The surface this binder covers is largely hydrophobic: a stretch of β-sheet rich in phenylalanine, valine, isoleucine and leucine, with a helical segment beside it and a few positively charged side chains. It belongs to the capsular polysaccharide assembling protein CapF C-terminal domain-containing protein from Candidatus Roizmanbacteria.

Target sequence: MKSVKLRQFTDHRGSLAENTLEKIMLESRHFFVSKSKPGTVRGNHYHKHKSEWFLVIKGECKLCLEDVVTKTGEERAITEKDNVLVHIGPNVAHVFVNTGSSELILLAFVNEVLDHQNPDTYEYKINL

Starting minibinder, 64 residues: GIENLSLRQKALLAALEVALAMGETDDEEEISKRFLEILKRIFPGDEKAQEKFKKEFKENFGLN

Modelled complex:
């Protein structure tokens, strides 16, 4: 699971050119915020073209991934204290489960403009 | 510098910094203070842009 540690970004004065985070910010076209109650399962889909980068703002979750081509799966527990931006690329199905006792808040960056008529989103259920 | 970023790049950077502040504290007053400081730093002297993103970010982050 590809991720970038964000606390170093805010402490690294002036060196954006050498940082994977700078590349992500230059590629991104919009952002959104997702909120879910404890026990909520979000996702069960993948994208054919877009990439997304997720940050847990508040709470804790289990992120489950499955590559829809290779069928390779992985999962990771992530909390607000990890301060990591997790990359989810094309053909990677994903599920966020709110495993905490409070609201889960996620920030996502997306490298494509949101197109409501063609959202590039395909249902794919991951067995939890 | 920040001055050389496009409007889109500045908005994304501001969103990231607001998210990081929200993760560091539960104090709504402190978050609001940092939020305004972030907008002033990223959009210096551009009160129109500051006001535009202040509204957008409050809606997206649920700050009000």
């Amino acid at each position: 699971m590809k991720s970038v540690k964000l606390r170093q970004f805010t402490d690294h004065r002036g060196s954006l050119a050498e940082n994977t985070l700078e590349k992500i910010m230059l590629e991104s076209r919009h952002f959104f915020v997702s909120k879910s109650k404890p026990g909520t399962v979000r996702g069960n889909h993948y994208h054919k073209h877009k990439s997304e980068w997720f940050l847990v703002i508040k709470g804790e979750c289990k992120l489950c991934l499955e590559d829809v081509v290779t069928k390779t799966g992985e999962e990771r527990a992530i909390t607000e204290k990890d301060n990591v931006l997790v990359h989810i690329g094309p053909n990677v199905a994903h599920v966020f489960v709110n495993t905490g006792s409070s609201e889960l808040i996620l920030l996502a960056f997306v490298n494509e403009v949101l197109d409501h008529q063609n959202p590039d989103t395909y249902e794919y259920k991951i067995n939890l | 510098g920040i001055e050389n970023l496009s409007l889109r790049q500045k908005a994304l950077l501001a969103a990231l910094e607001v998210a990081l502040a929200m993760g560091e504290t539960d104090d709504e007053e402190e978050i609001s203070k940092r939020f305004l400081e972030i907008l002033k730093r990223i959009f210096p002297g551009d009160e129109k842009a500051q006001e535009k993103f202040k509204k957008e970010f409050k809606e997206n982050f649920g700050l009000n």

Every structure and binding outcome here is a computer prediction, with nothing measured in the laboratory. The binder meets the target through helix 1, the loop after it, helix 3 and a short strand. All changes are to the binder, and each candidate is compared with the working design, the best one so far.

What does Gly62→Leu do in the binder's strand?

Result: It is predicted to bind worse. Gly62 only grazes target Lys35, and with leucine the binder has no reliable placement. The site may lack room for a bulky side chain, or may need glycine's flexibility.

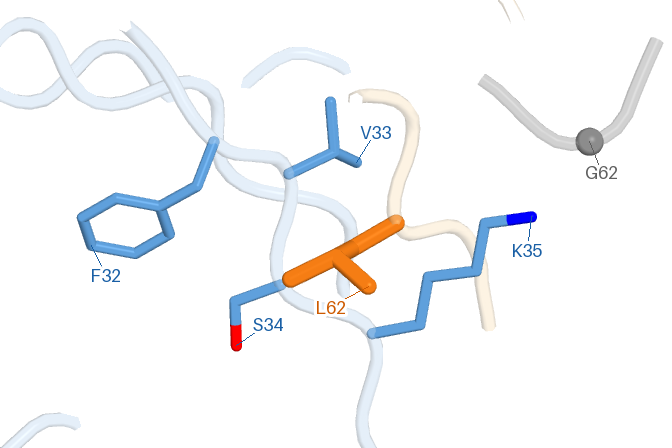
Gly62→Leu overlaid on the earlier pose near target Phe32, Val33, Ser34 and Lys35, with the old residue gray, the new one orange and the target's residues blue. Here and below, any dashes link polar atoms that lie close in one sampled model; a bond that most other predictions lack is treated as absent in the text.

How does Leu16→Phe fare in helix 1?

Result: This candidate comes out behind in the prediction. Leu16 rests against target Leu21 and Phe109. Phenylalanine is also hydrophobic, but its rigid ring may fit poorly there; the modelled complex is too uncertain to tell.

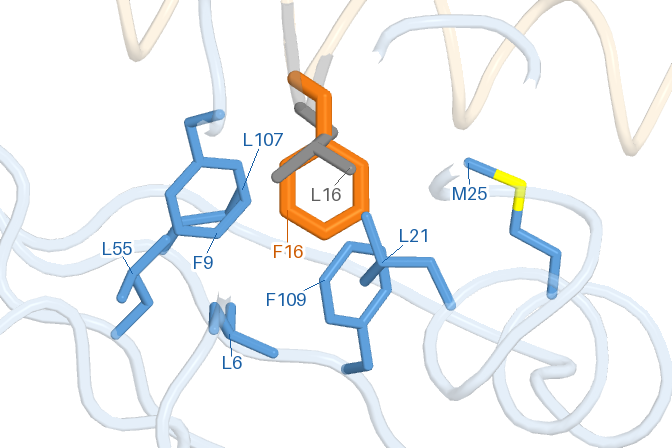
Leu16→Phe among target residues including Leu21, Met25, Leu107 and Phe109.

What follows from Arg8→Phe + Glu56→Asp?

Result: The pair is expected to reduce affinity. Arg8 in helix 1 lies against target Arg29 despite their like charges, while Glu56 in helix 3 brushes target Phe31. Removing a repulsion sounds helpful, yet no dependable pose emerges, and neither change can be blamed alone.

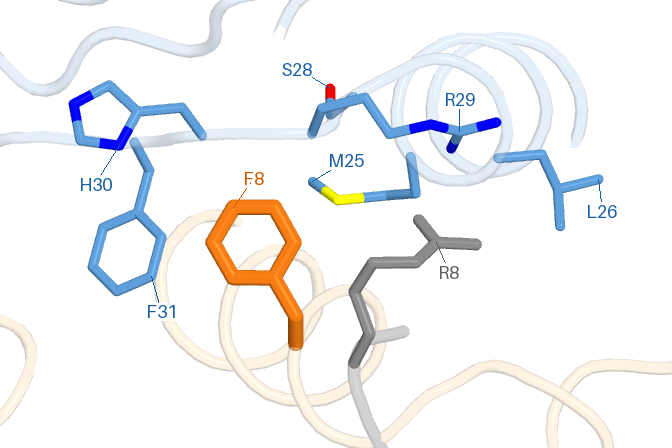
Arg8→Phe near target Ser28, Arg29, His30 and Phe31.

Does Arg8→Lys + Ala19→Pro help or hurt?

Result: Predicted binding is worse, and the binder's position becomes uncertain. Lysine keeps the positive charge beside target Arg29. Ala19 touches target Ile57 and Leu107 from within helix 1, which proline, lacking a backbone NH, plausibly distorts.

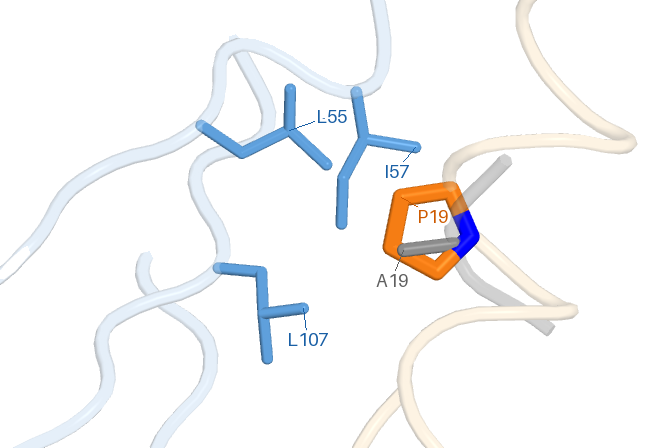
Ala19→Pro overlaid on the earlier pose, with target Leu55, Ile57 and Leu107.

What about Arg8→Thr + Leu13→Phe + Met22→Gly, all in helix 1?

Result: The combination falls behind in the prediction. Arg8 contacts target Arg29, Leu13 meets target Phe9, and Met22 leans on target Ile57 while its backbone hydrogen-bonds to target Lys58. Glycine could cost both packing and helix stability, but without a trustworthy pose the cause stays open.

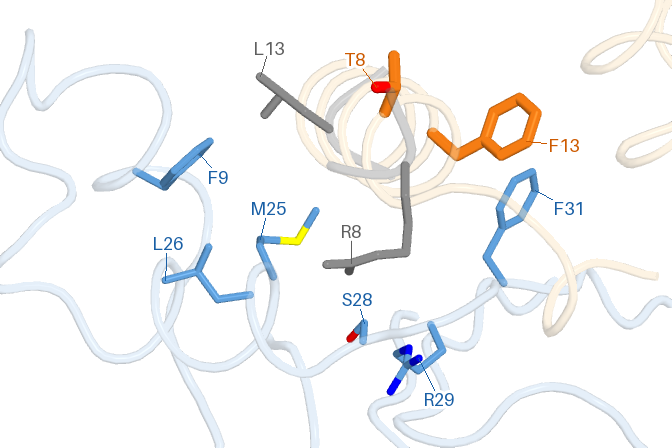
Arg8→Thr + Leu13→Phe overlaid on the earlier pose, near target Phe9, Met25 and Arg29.

How does the strand respond to Phe61→Leu?

Result: Affinity is expected to drop. Phe61 sits against target Val33 and Ile57, and its backbone hydrogen-bonds to target Lys35. The leucine version cannot be placed with confidence, suggesting that the ring's bulk matters in this particular design.

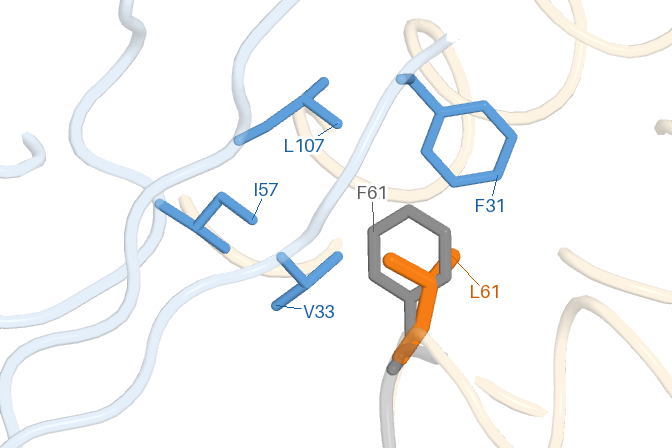
Phe61→Leu overlaid on the earlier pose, with target Phe31, Val33, Ile57 and Leu107.

Where does Leu16→Pro + Met22→Tyr lead?

Result: It is predicted to bind worse, with no settled pose. Both changes alter hydrophobic contacts of helix 1, at target Leu21 and Phe109 for Leu16 and at target Ile57 for Met22. A mid-helix proline is a natural suspect, though tyrosine may contribute.

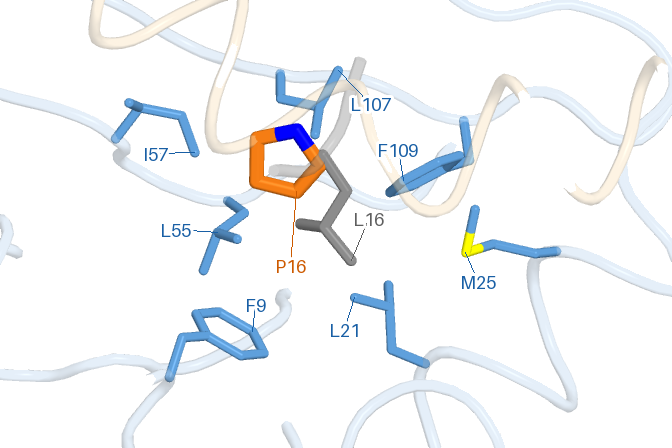
Leu16→Pro facing target Leu21, Met25, Leu107 and Phe109.

What is the effect of Arg8→Glu + Glu24→Arg + Gly62→Asp?

Result: Together they are expected to reduce affinity. Glutamate could in principle attract target Arg29, as aspartate could target Lys35, but no reliable complex supports either pairing. Glu24 in helix 1 has no consistent target partner, and the contacts leave this outcome unexplained.

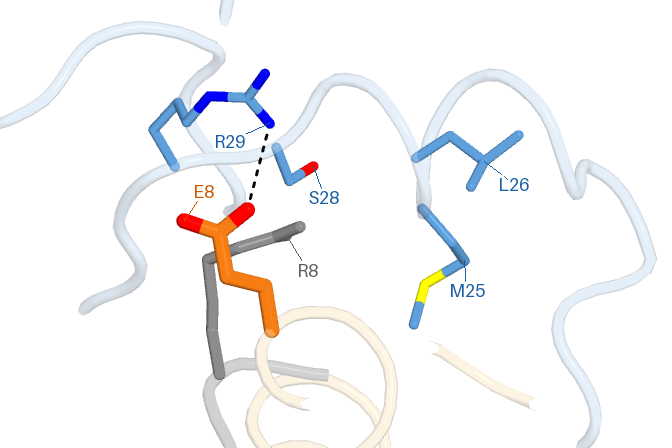
Arg8→Glu beside target Met25, Leu26, Ser28 and Arg29.

How does Gln9→Tyr in helix 1 compare with the working design, still the starting sequence?

Result: It is predicted to bind far better. Gln9 contacts target Leu26, whereas tyrosine reaches both Met25 and Leu26 on the target's helix. Its broad ring probably covers this nonpolar patch more fully than a flexible amide can. Tyr9 joins the working design.

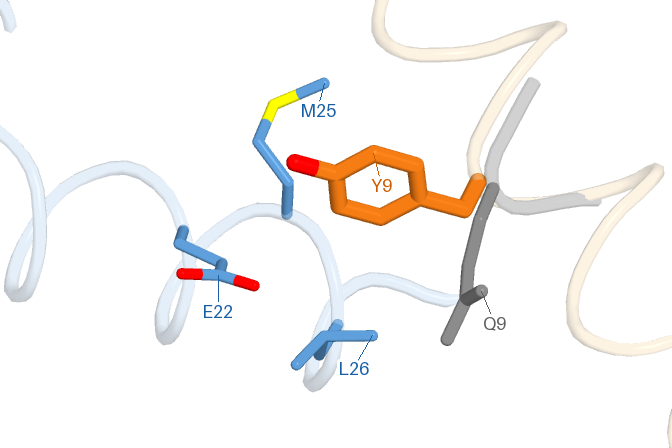
Gln9→Tyr with target Glu22, Met25 and Leu26.

What happens with Leu12→Asn + Gly23→Ala + Asn64→Gln?

Result: This candidate comes out ahead in the prediction, and all three changes carry forward. Leu12 in helix 1 nestles among target Met25, Ser28, His30, Phe31 and Phe109. Asparagine still touches target Met25 and Phe109, and adds hydrogen bonds to the target backbone at Met25 and Ser28. Even a greasy patch has polar backbone groups, and satisfying them may explain the gain, although Asn12 is not tested alone.

Ala23, like the glycine before it, skims target Ile57 and Lys58, and position 64 makes no lasting contact at this stage. Elsewhere, binder Arg8 loses both its close charge repulsion with target Arg29 and a hydrogen bond to the backbone of target Ser28.

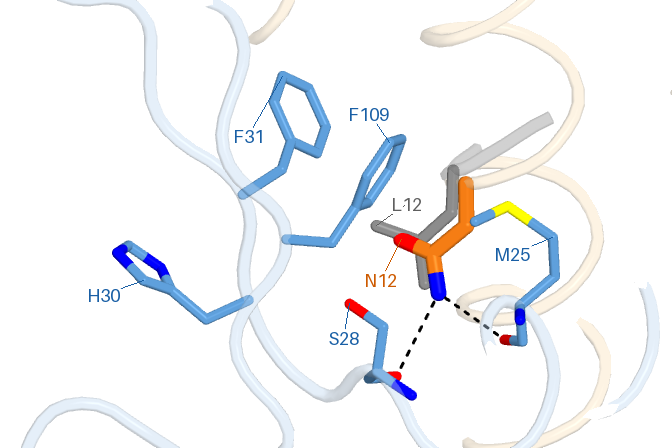
Leu12→Asn among target Met25, Ser28, His30, Phe31 and Phe109.

Which way does Tyr9→Gln + Asn12→Ile move the prediction?

Result: A large loss of affinity is expected, and the pose becomes unreliable. The ring lying against target Glu22, Met25 and Leu26 is gone, and isoleucine's side chain cannot hydrogen-bond to the target backbone. Both losses may count.

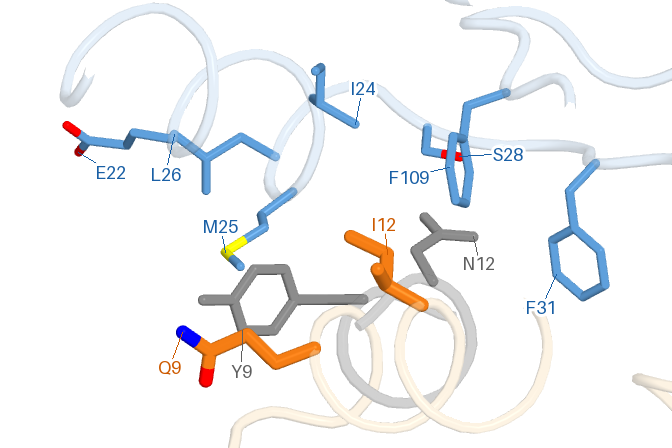
Tyr9→Gln + Asn12→Ile near target Glu22, Met25, Leu26, Ser28 and Phe109.

What does Phe61→Leu + Leu63→Gly do to the strand?

Result: The pair is expected to enhance affinity and enters the working design. Phe61 contacts target Phe31, Val33, Ile57 and Leu107, while Leu61 rests on target Val33 and Lys35. Gly63 lightly touches target Lys35, where Leu63 has no regular contact. The binder also shifts: Leu16 trades target Leu6 for Met25 and Leu107, and binder Leu20 reaches target Ile57.

Since Phe61→Leu alone falls behind in the starting design, its effect seems to depend on context. Gly63 or the changes already adopted may allow the new fit.

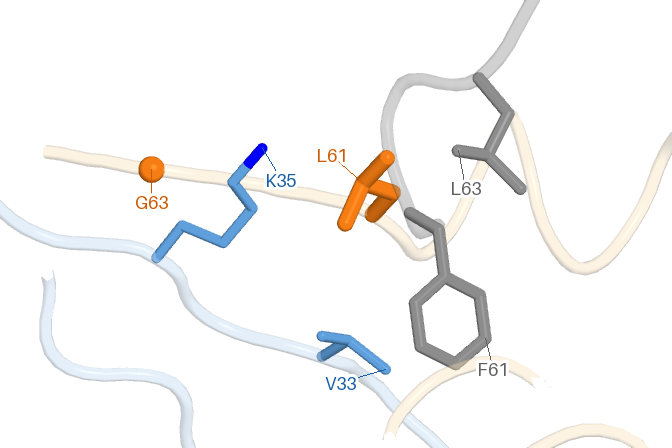
Phe61→Leu + Leu63→Gly beside target Val33 and Lys35, with the old binder overlaid on the new pose.

How does Asn60→Phe play out in helix 3?

Result: It comes out far behind in the prediction. Asn60 hydrogen-bonds through its side chain to the backbone of target Phe31, and through its backbone to that of target Val33. Phenylalanine still touches target Phe31 and Phe32, but both bonds disappear. The binder moves, and Leu16 and Leu20 lose their newly gained contacts. Aromatic packing apparently cannot replace this polar anchor.

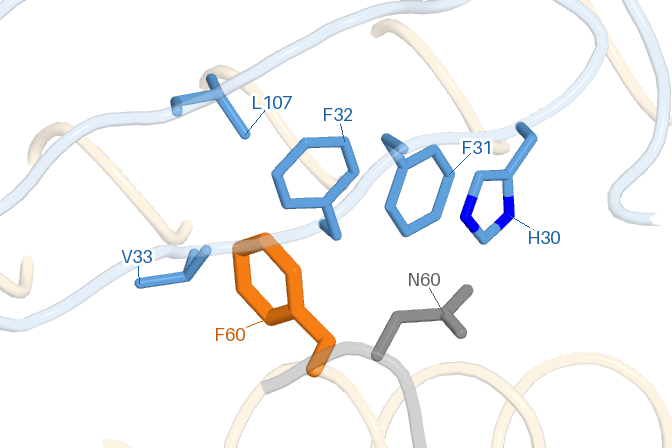
Asn60→Phe with target His30, Phe31, Phe32, Val33 and Leu107.

What comes of Arg8→Val + Ala11→Val + Ala15→Ser?

Result: Binding is predicted to be much worse, with no credible pose. Arg8 contacts target Arg29, while Ala15 sits on target Phe31 and Ala11 just reaches it. Valine's branching may strain helix 1, and serine's hydroxyl may suit the aromatic surface poorly, but these effects cannot be separated.

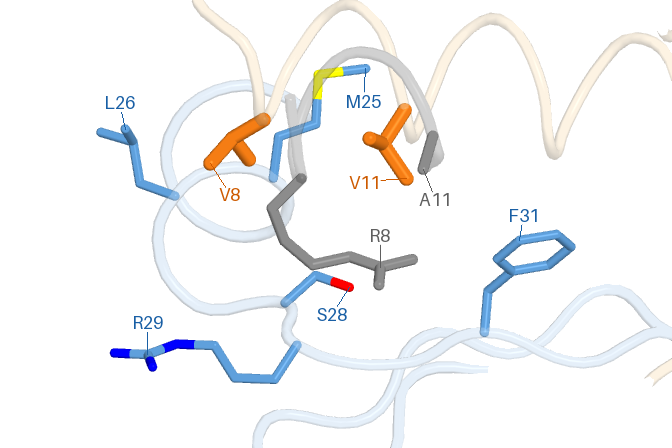
Arg8→Val + Ala11→Val near target Ser28, Arg29 and Phe31.

Is Asn12→Leu + Ala23→Glu a gain or a loss?

Result: It is expected to reduce affinity sharply, leaving the binder's placement in doubt. Leucine gives up the hydrogen bonds to target Met25 and Ser28. Ala23 now sits against target Ile57 and Lys58, where glutamate might be too large or too polar despite the nearby positive charge.

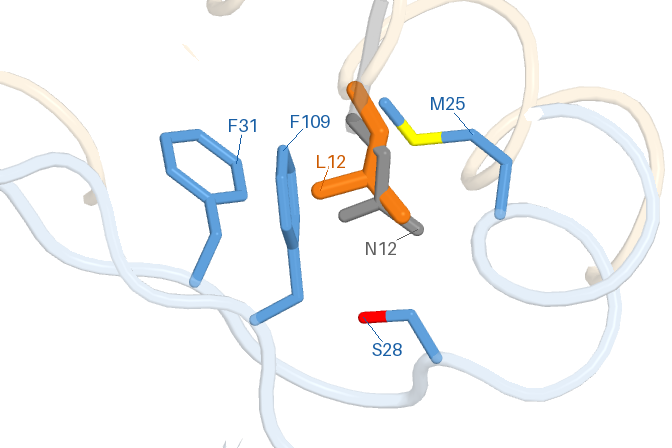
Asn12→Leu with target Met25, Ser28, Phe31 and Phe109.

How does Asn12→Asp + Phe57→Tyr + Asn60→Asp fare?

Result: The prediction puts it far behind and yields no firm pose. Aspartate resembles asparagine in shape, but its charged side chain cannot donate hydrogen bonds to backbone carbonyls, which may undo both anchors. Tyrosine also adds a hydroxyl where Phe57 of helix 3 meets target Phe31 and Val33, so no single cause is established.

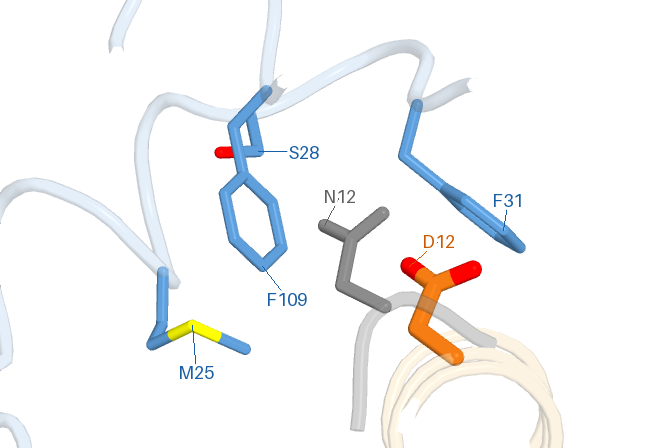
Asn12→Asp beside target Met25, Ser28, Phe31 and Phe109.

The best design overall carries Gln9→Tyr + Leu12→Asn + Gly23→Ala + Phe61→Leu + Leu63→Gly + Asn64→Gln. It is predicted to bind far better than the start, with a confidently modelled interface.

Final sequence: GIENLSLRYKANLAALEVALAMAETDDEEEISKRFLEILKRIFPGDEKAQEKFKKEFKENLGGQ

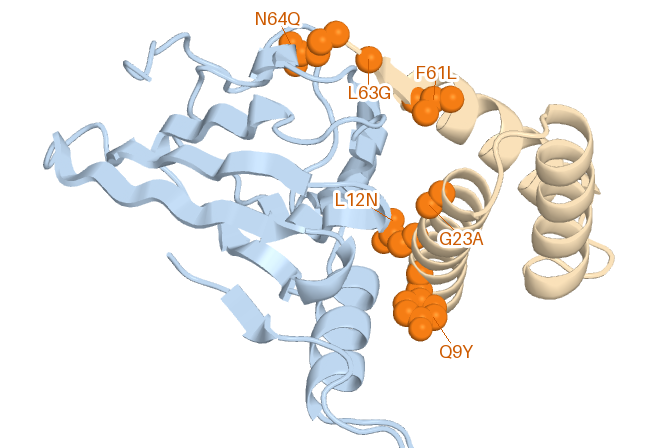
The whole final complex, with the target pale blue, the binder pale orange and the side chains that differ from the start as orange spheres.

Against this target, the predictions favor hydrophobic coverage anchored by hydrogen bonds to the target's backbone. The clearest preferences, each tested alone, are tyrosine at binder position 9, over target Met25 and Leu26, and asparagine at 60, bonded to target Phe31. Asparagine at 12 appears to be a similar anchor, though its evidence comes from combined changes.

Around these, the favored binder keeps small alanines at 15, 19 and 23, leucines at 16 and 20, and Phe53 and Phe57 against target Phe31. Its Asp26 forms a salt bridge with target Lys58. Its strand places Leu61 on target Val33 and Lys35, in company with Gly63, while the backbone of Gly62 pairs with those same target residues and that of Gln64 with target Lys35.

The predictions argue against phenylalanine at 16 or 60 and leucine at 62. Less directly, they discourage proline in helix 1 and exchanging either anchoring asparagine for a hydrophobic or acidic side chain.